Nanobody variants against the sulfurtransferase TusB

This site on the bacterial sulfurtransferase TusB posed a mixed chemical problem. A largely hydrophobic helix offered surface to bury, while a neighbouring strand and loops presented backbone groups and charged side chains that need polar partners once water is displaced. All structures and binding effects described here were computed, and none were measured.

Target sequence: MKILHIIRDKGHELAISTALAQATLGGQGIAQEVAILLIHDAVLTNSDTLKGLKVFALKDDVEARGVGARCNVPLLDYKGMLGLVFESDRVITW

Starting nanobody: QVQLQESGGGSVQAGGSLTLSCAASGYTSDNNIVGWFRQAPGKENEGVAAILNKGDITTYADSVKGRFTISRDNAKDTVYLRMNSLKPEDTAIYYCASEDTDEGSLDDSRYWGQGTQVTVSS

Modelled complex:
Amino acid sequence: MKILHIIRDKGHELAISTALAQATLGGQGIAQEVAILLIHDAVLTNSDTLKGLKVFALKDDVEARGVGARCNVPLLDYKGMLGLVFESDRVITW
Amino acid sequence: QVQLQESGGGSVQAGGSLTLSCAASGYTSDNNIVGWFRQAPGKENEGVAAILNKGDITTYADSVKGRFTISRDNAKDTVYLRMNSLKPEDTAIYYCASEDTDEGSLDDSRYWGQGTQVTVSS
Repeated sequence: MKILHIIRDKGHELAISTALAQATLGGQGIAQEVAILLIHDAVLTNSDTLKGLKVFALKDDVEARGVGARCNVPLLDYKGMLGLVFESDRVITW
Repeated sequence: QVQLQESGGGSVQAGGSLTLSCAASGYTSDNNIVGWFRQAPGKENEGVAAILNKGDITTYADSVKGRFTISRDNAKDTVYLRMNSLKPEDTAIYYCASEDTDEGSLDDSRYWGQGTQVTVSS
């Protein structure tokens, strides 16, 4: 089961803790993959809070905010975002 | 709120063609994604094709590339799945789903149609 969290706000604690809890279940032999896509102001989230999670950020939003050099997560263009959503069994937007 | 209605399902012989329609009522945005998914008996739901409103960007499952085409008619708020060279393995209930990545949802942000049966005989 593939779960995608789309996060729009910087430092969204509930979304991050929910994704981490779900990822922990995957590590216990439950067939569950969890990913985060950061869009809008969420691309400004402190990367330390995202450790242990599979995280992507939307390239256009990173570039618009001038944080490309400081962004430590893989960037997706719109085609990459479409692919990520398409491959996911559940999508939760925060 | 978005409501989706699928149509165009039916029975065909292998090698035949069908076109499915997904009519949306409600609002759309540049970040609206419409996808086709299918579920065969005893199998998990799998993605077939999807289209993003912004730039008409499309993606396809490997199993349908070259045979299926997803397209959009903005004037009718309708997304189509043209299915050519159908195989018995394509037999499933086909669902359309709509997602707006700019709208919040606490559990699942996708809207789903009720599904339409496609049956491909040998």

Numbering is sequential along each chain, without an antibody scheme. In the starting model, the binder's CDR1 and CDR2 covered the target helix from Tyr78 to Phe86. CDR3 followed the target strand from Arg90 to Thr93 and reached Ile6, Arg8 and His40. All changes were in the binder, and each variant was built on and compared with the reference, the best design up to that point.

With S105G and R110S in CDR3, predicted affinity was far lower. Ser105 had formed a main-chain hydrogen bond with target Thr93, and Arg110 had bonded to the backbone of target Val85 and Ser88. The variant could not be placed reliably, though serine at 110 was probably too short to replace arginine.

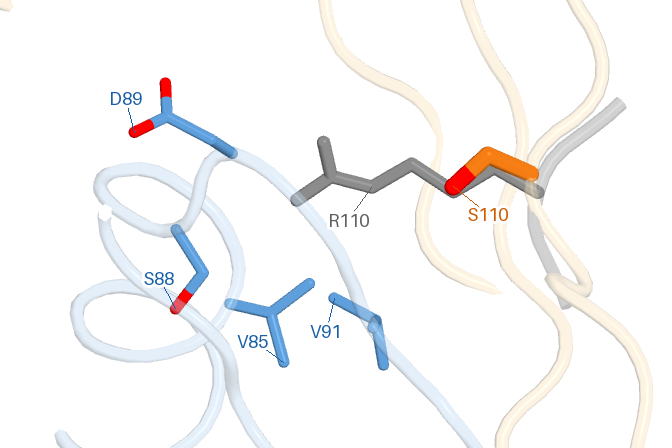
R110S near target Val85, Ser88, Asp89 and Val91, with the old side chain gray, the new one orange and target residues blue. In every panel, a dashed line is a polar contact in that particular model; a bond that most other predictions lack is treated as absent in the text.

The variant carrying I51Y in CDR2 and L106G in CDR3 was predicted to bind better and became the reference. Position 51 only grazed target Leu82 in either form. Leu106 had made little contact, whereas Gly106 bonded backbone to backbone with target Thr93. Binder Glu103 gained a backbone bond to Thr93 as Glu99 and Ser109 lost their bonds to it, and Ala50 and Glu99 gained packing on the helix. Glycine may have let the loop settle against the strand, but the two changes were not separated.

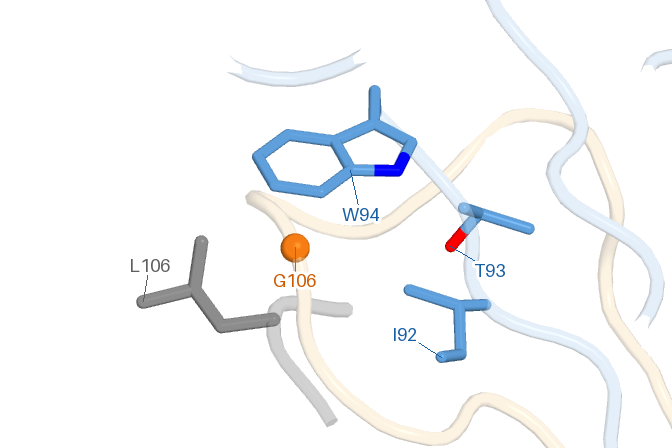
L106G beside target Ile92, Thr93 and Trp94.

T58I in CDR2 and T101A in CDR3 made the modelled interaction much weaker. The backbone of Thr58 had bonded to target Lys79, and Thr101 had rested against target Ile6. No dependable pose emerged. Alanine would cover less of Ile6, but either change could have been responsible.

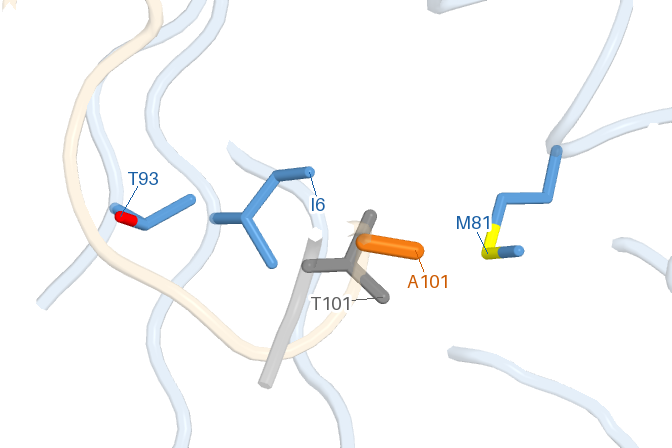
T101A overlaid on the reference pose, with target Ile6, Met81 and Thr93.

I57M in CDR2 with S109N in CDR3 left predicted affinity about the same, and the reference was kept. Met57 retained contact with target Tyr78 and Lys79 but not Leu82. Asn109 preserved the main-chain pairing with target Val91 and traded a side-chain bond to that backbone for one to Thr93. A few neighbouring contacts also lapsed, so both positions appeared to tolerate similar chemistry.

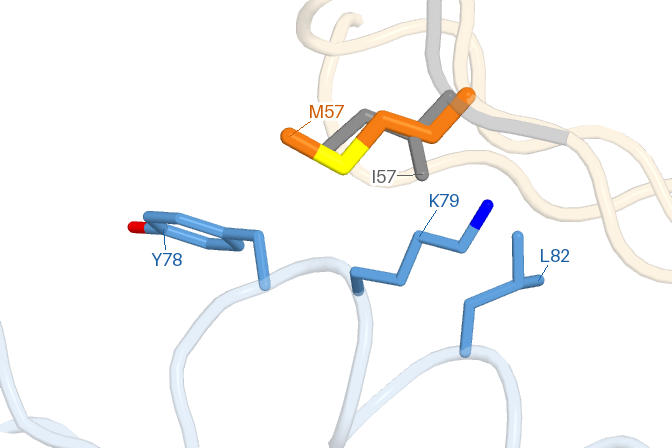
I57M against target Tyr78, Lys79 and Leu82.

Together, S109G and R110W were predicted to diminish binding sharply. Ser109 and Arg110 had tied this end of CDR3 to the target backbone at Val85, Ser88 and Val91. The new complex was too uncertain to interpret, but glycine has no hydroxyl and tryptophan cannot reproduce arginine's array of hydrogen-bond donors.

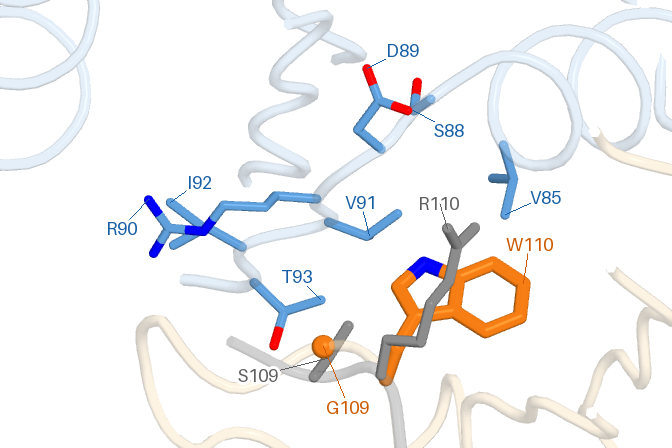
S109G and R110W overlaid on the reference pose, with target Val85 and Ser88 through Thr93.

Predicted affinity was also far lower for D107I with D108V in CDR3. In the reference, Asp107 paired with the main chain of target Thr93, and Asp108 held the salt bridge to target Arg90 that Asp107 had made at the start. No reliable placement was found. Removing both carboxylates plausibly left Arg90 without a counter-charge.

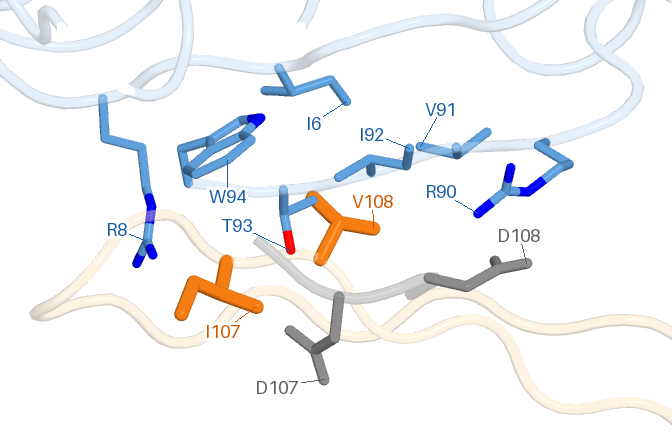
D107I and D108V overlaid on the reference pose, with target Ile6, Arg8 and Arg90 through Trp94.

The combination of I33L in CDR1 and L52S in CDR2 was predicted to bind far worse. Leu33 covered target Leu82 and Val85, as isoleucine had. Leu52 had spanned target Tyr78, Met81 and Leu82, whereas Ser52 reached only Leu82. Lost hydrophobic cover was the likelier cause, despite a new contact between binder Thr101 and target Met81.

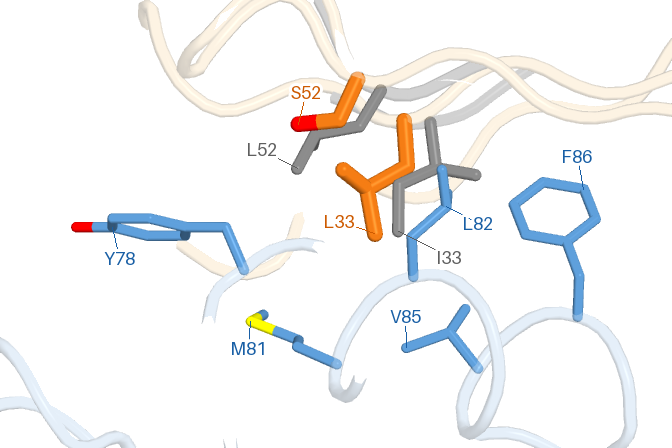
I33L and L52S against target Tyr78, Met81, Leu82, Val85 and Phe86.

With S109I and R110N, the modelled interaction became much weaker. Neither new residue kept a stable contact, so their predecessors' bonds to the backbone of target Val85, Ser88 and Val91 disappeared. Isoleucine has no side-chain donor and asparagine lacks arginine's reach, which probably released this end of CDR3.

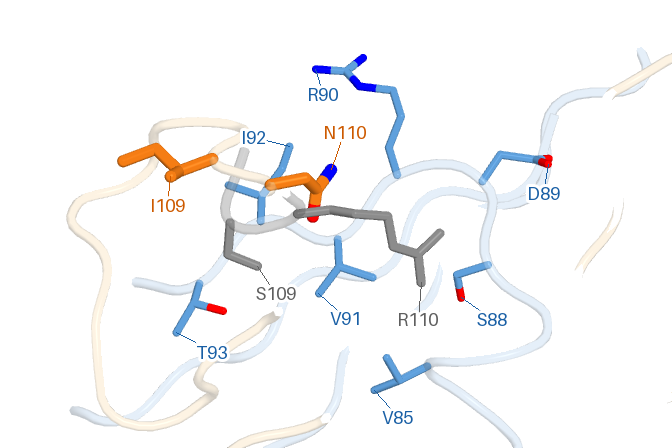
S109I and R110N near target Val85 and Ser88 through Thr93.

G104A and D107W in CDR3 lowered predicted affinity. The backbones of Gly104 and Asp107 had bonded to target Arg8 and Thr93, respectively, but Ala104 and Trp107 only brushed the surface. Binder Glu103 also lost its bond to Thr93. The added bulk may have disturbed the loop shape that presented these backbone groups.

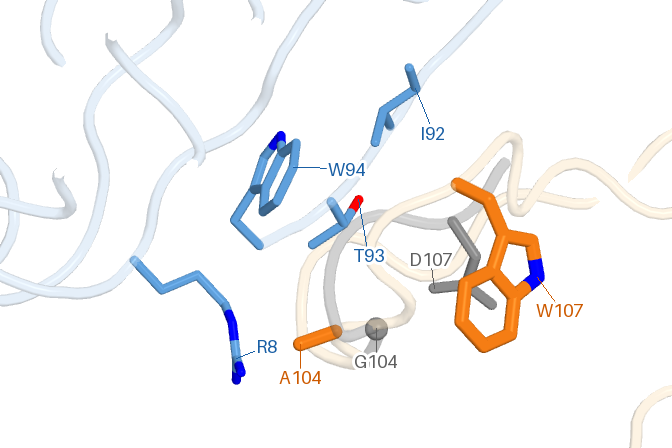
G104A and D107W beside target Arg8, Ile92, Thr93 and Trp94.

L52I paired with D102E was predicted to bind much worse. Leu52 had lain on the target helix, and Asp102 in CDR3 had bonded to target Arg8 through its backbone and to His40 through its side chain. Without a trustworthy pose the cause stayed open, although these conservative changes suggested that branching or side-chain length mattered.

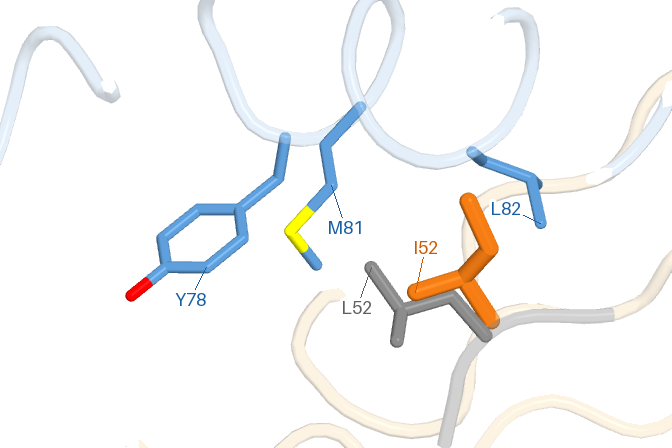
L52I overlaid on the reference pose, with target Tyr78, Met81 and Leu82.

For L52M with R110H, predicted affinity was far lower, and the binder's position was uncertain. Methionine kept the hydrophobic character that Leu52 had presented to target Tyr78, Met81 and Leu82, though not its branched shape. Histidine, shorter and mostly neutral, was unlikely to replace Arg110 at the end of that helix.

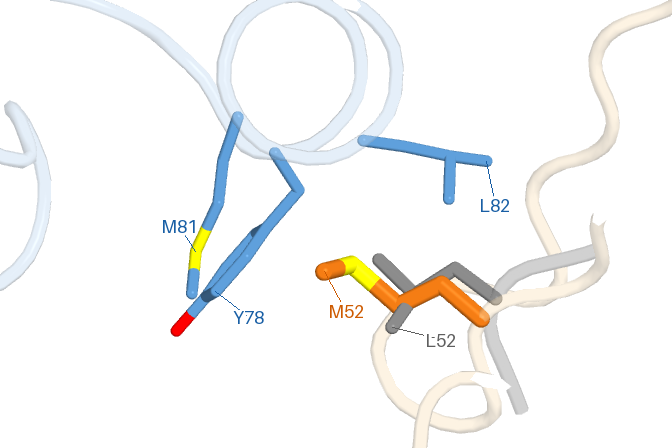
L52M near target Tyr78, Met81 and Leu82.

T59A in CDR2 and R110K were predicted to diminish binding greatly. Thr59 had touched target Leu82 and Phe86, which alanine would cover less well. Lysine kept the charge of Arg110 but lacked its flat guanidinium group, which can bridge backbone carbonyls. Neither explanation could be checked, because no clear pose resulted.

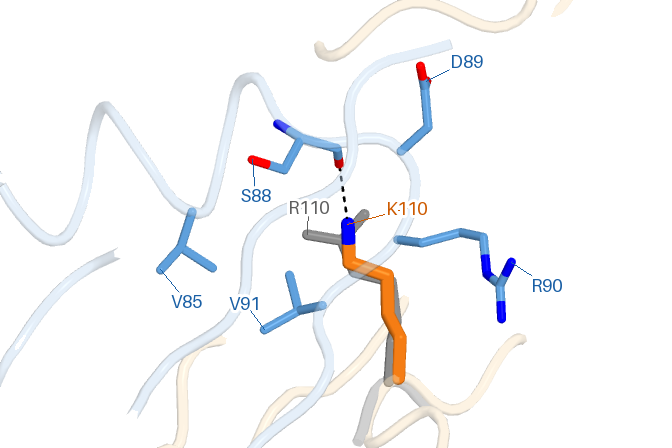
R110K near target Val85 and Ser88 through Val91.

The modelled interaction grew much weaker with L52W and the CDR3 change E103D. Trp52 touched the same helix residues as leucine, and binder Phe37 gained contact with target Phe86. However, Asp103 lost the backbone bond that Glu103 had made to target Thr93, while binder Gly104 and Asp107 lost theirs to Arg8 and Thr93. Either the larger ring or the shorter acid may have displaced CDR3.

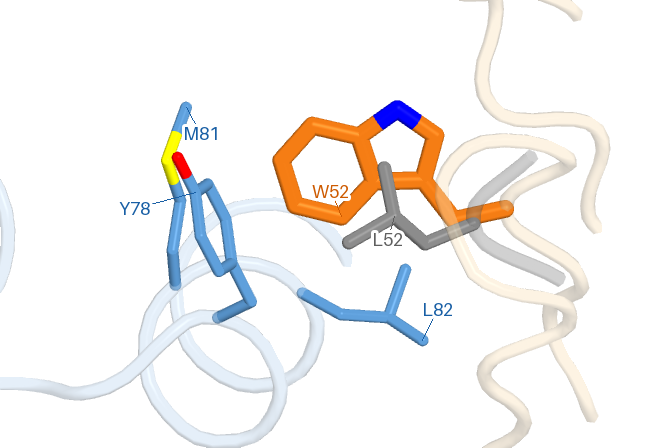
L52W against target Tyr78, Met81 and Leu82.

A variant with D102F and R110H was predicted to bind far worse. It adopted a different pose, in which Phe102 lay against target Ile92 and Trp94 instead of bonding to Arg8 and His40, and His110 found no lasting partner. New hydrophobic contact apparently could not replace the polar anchors at both ends of the loop.

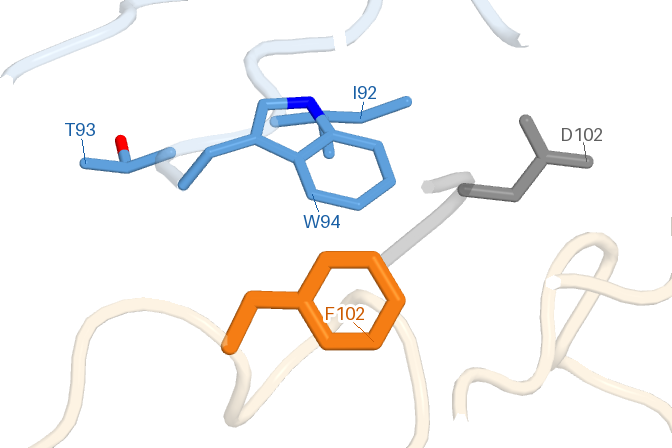
D102F with the old binder overlaid on the new pose, beside target Ile92, Thr93 and Trp94.

I33M with G106Q gave a far lower predicted affinity and no credible placement. Ile33 had covered target Leu82 and Val85, and Gly106 had paired with the backbone of target Thr93. Methionine may have fitted the helix less closely, or glutamine may have restricted the loop where it approached the strand.

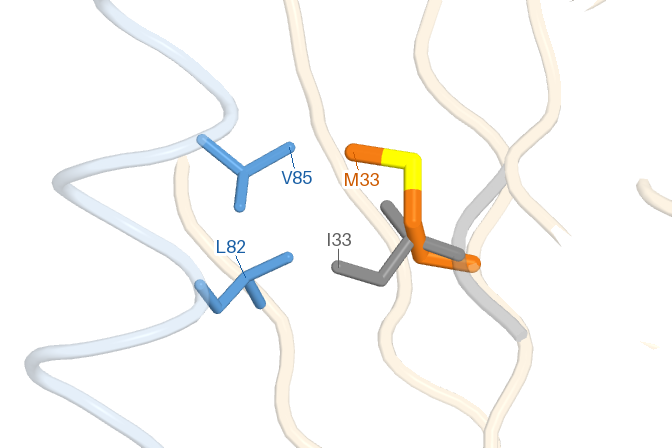
I33M overlaid on the reference pose, with target Leu82 and Val85.

T101D and E103I made the modelled interaction much weaker. Thr101 had contacted target Ile6, and the backbone of Glu103 had bonded to target Thr93. The pose was unresolved, but a carboxylate beside Ile6 would be costly to bury, and a branched isoleucine could have altered the loop.

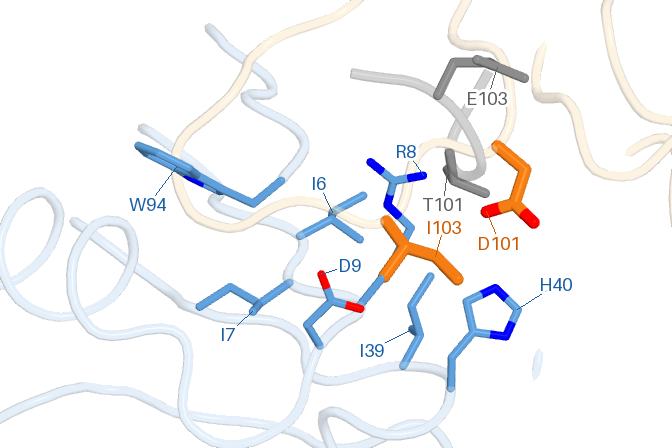
T101D and E103I overlaid on the reference pose, with target Ile6 through Asp9, Ile39, His40 and Trp94.

D100F and G106K in CDR3 were predicted to diminish binding severely. Position 100 remained peripheral, while Lys106 lost the main-chain bond that glycine had made with target Thr93. Bonds from binder Asp102, Glu103 and Gly104 to target His40, Thr93 and Arg8 vanished too, consistent with a long side chain at 106 disturbing the loop.

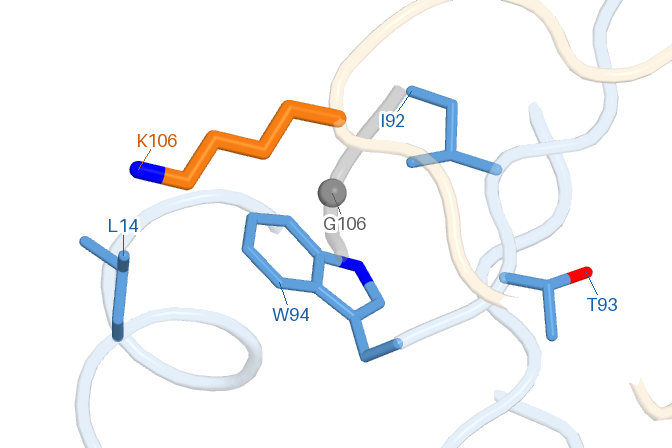
G106K near target Leu14, Ile92, Thr93 and Trp94.

With I33T and G104R, the binder was predicted to bind much worse and could not be positioned with confidence. Threonine offered less nonpolar surface than Ile33 to target Leu82 and Val85. Arginine at 104, where the glycine backbone had bonded to target Arg8, may have introduced both crowding and charge repulsion.

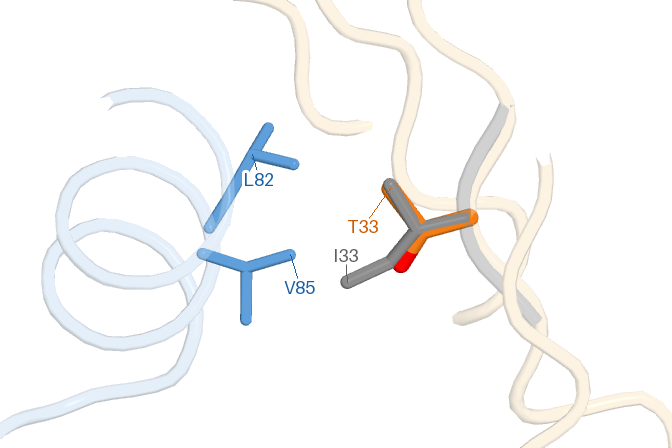
I33T overlaid on the reference pose, with target Leu82 and Val85.

Y51I and K54R in CDR2 were predicted to boost binding, and this variant became the reference. Position 51, restored to isoleucine, remained marginal to the interface. Arg54 lay against target Tyr78 without the hydrogen bond that Lys54 had made, and binder Ala50, Ile57 and Glu99 each lost some packing. Arginine can stack on aromatic rings, but the contacts did not explain the gain.

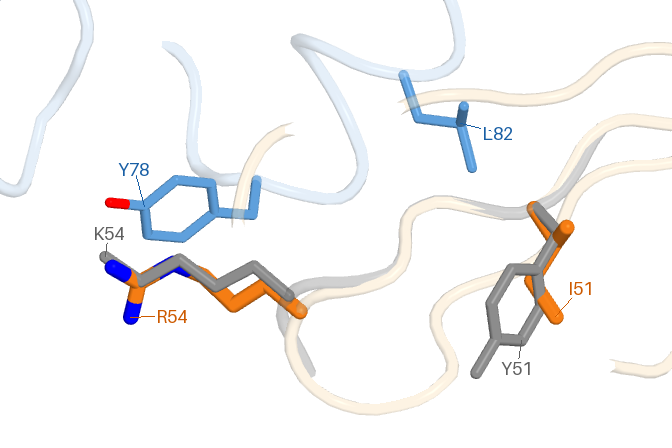
K54R and Y51I beside target Tyr78 and Leu82.

That variant was the best overall and was predicted to bind far better than the starting nanobody, with a moderately confident interface. Because position 51 had reverted, it differed from the start only by K54R and L106G.

Final nanobody: QVQLQESGGGSVQAGGSLTLSCAASGYTSDNNIVGWFRQAPGKENEGVAAILNRGDITTYADSVKGRFTISRDNAKDTVYLRMNSLKPEDTAIYYCASEDTDEGSGDDSRYWGQGTQVTVSS

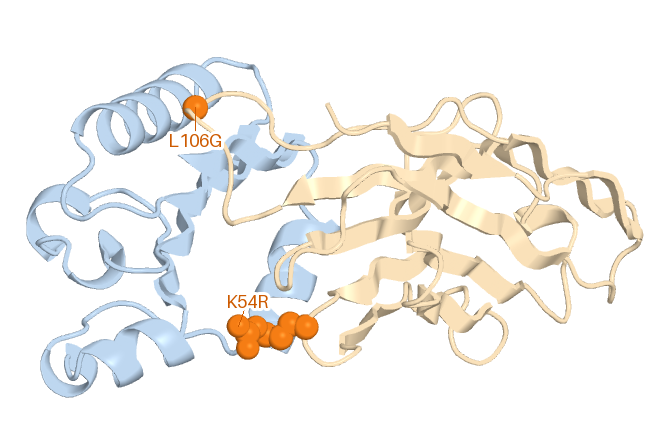
The final complex, with the target pale blue, the binder pale orange and side chains that differ from the start as orange spheres.

The predictions favored a binder that covered the target helix with closely fitting side chains and met the strand with its backbone. Because changes came in pairs, preferences at single positions remain inferences. On the helix, the favored binder residues were Ile33 against target Leu82 and Val85, Leu52 across Tyr78, Met81 and Leu82, Thr59 by Phe86, and Arg54 on Tyr78. Position 57 accepted isoleucine or methionine, whereas every variant altering 33 or 52 had far lower predicted affinity, even with a hydrophobic replacement.

In CDR3, the predictions favored glycine at 104 and 106, supporting backbone bonds to target Arg8 and Thr93, and a small polar residue at 109 beside target Val91. They also favored keeping binder Thr101 on target Ile6, Asp102 at His40, Asp108 opposite Arg90, and Arg110 on the backbone of Val85 and Ser88. They argued against adding bulk at the loop glycines, exchanging polar anchors for hydrophobic residues, or replacing Arg110, even with lysine.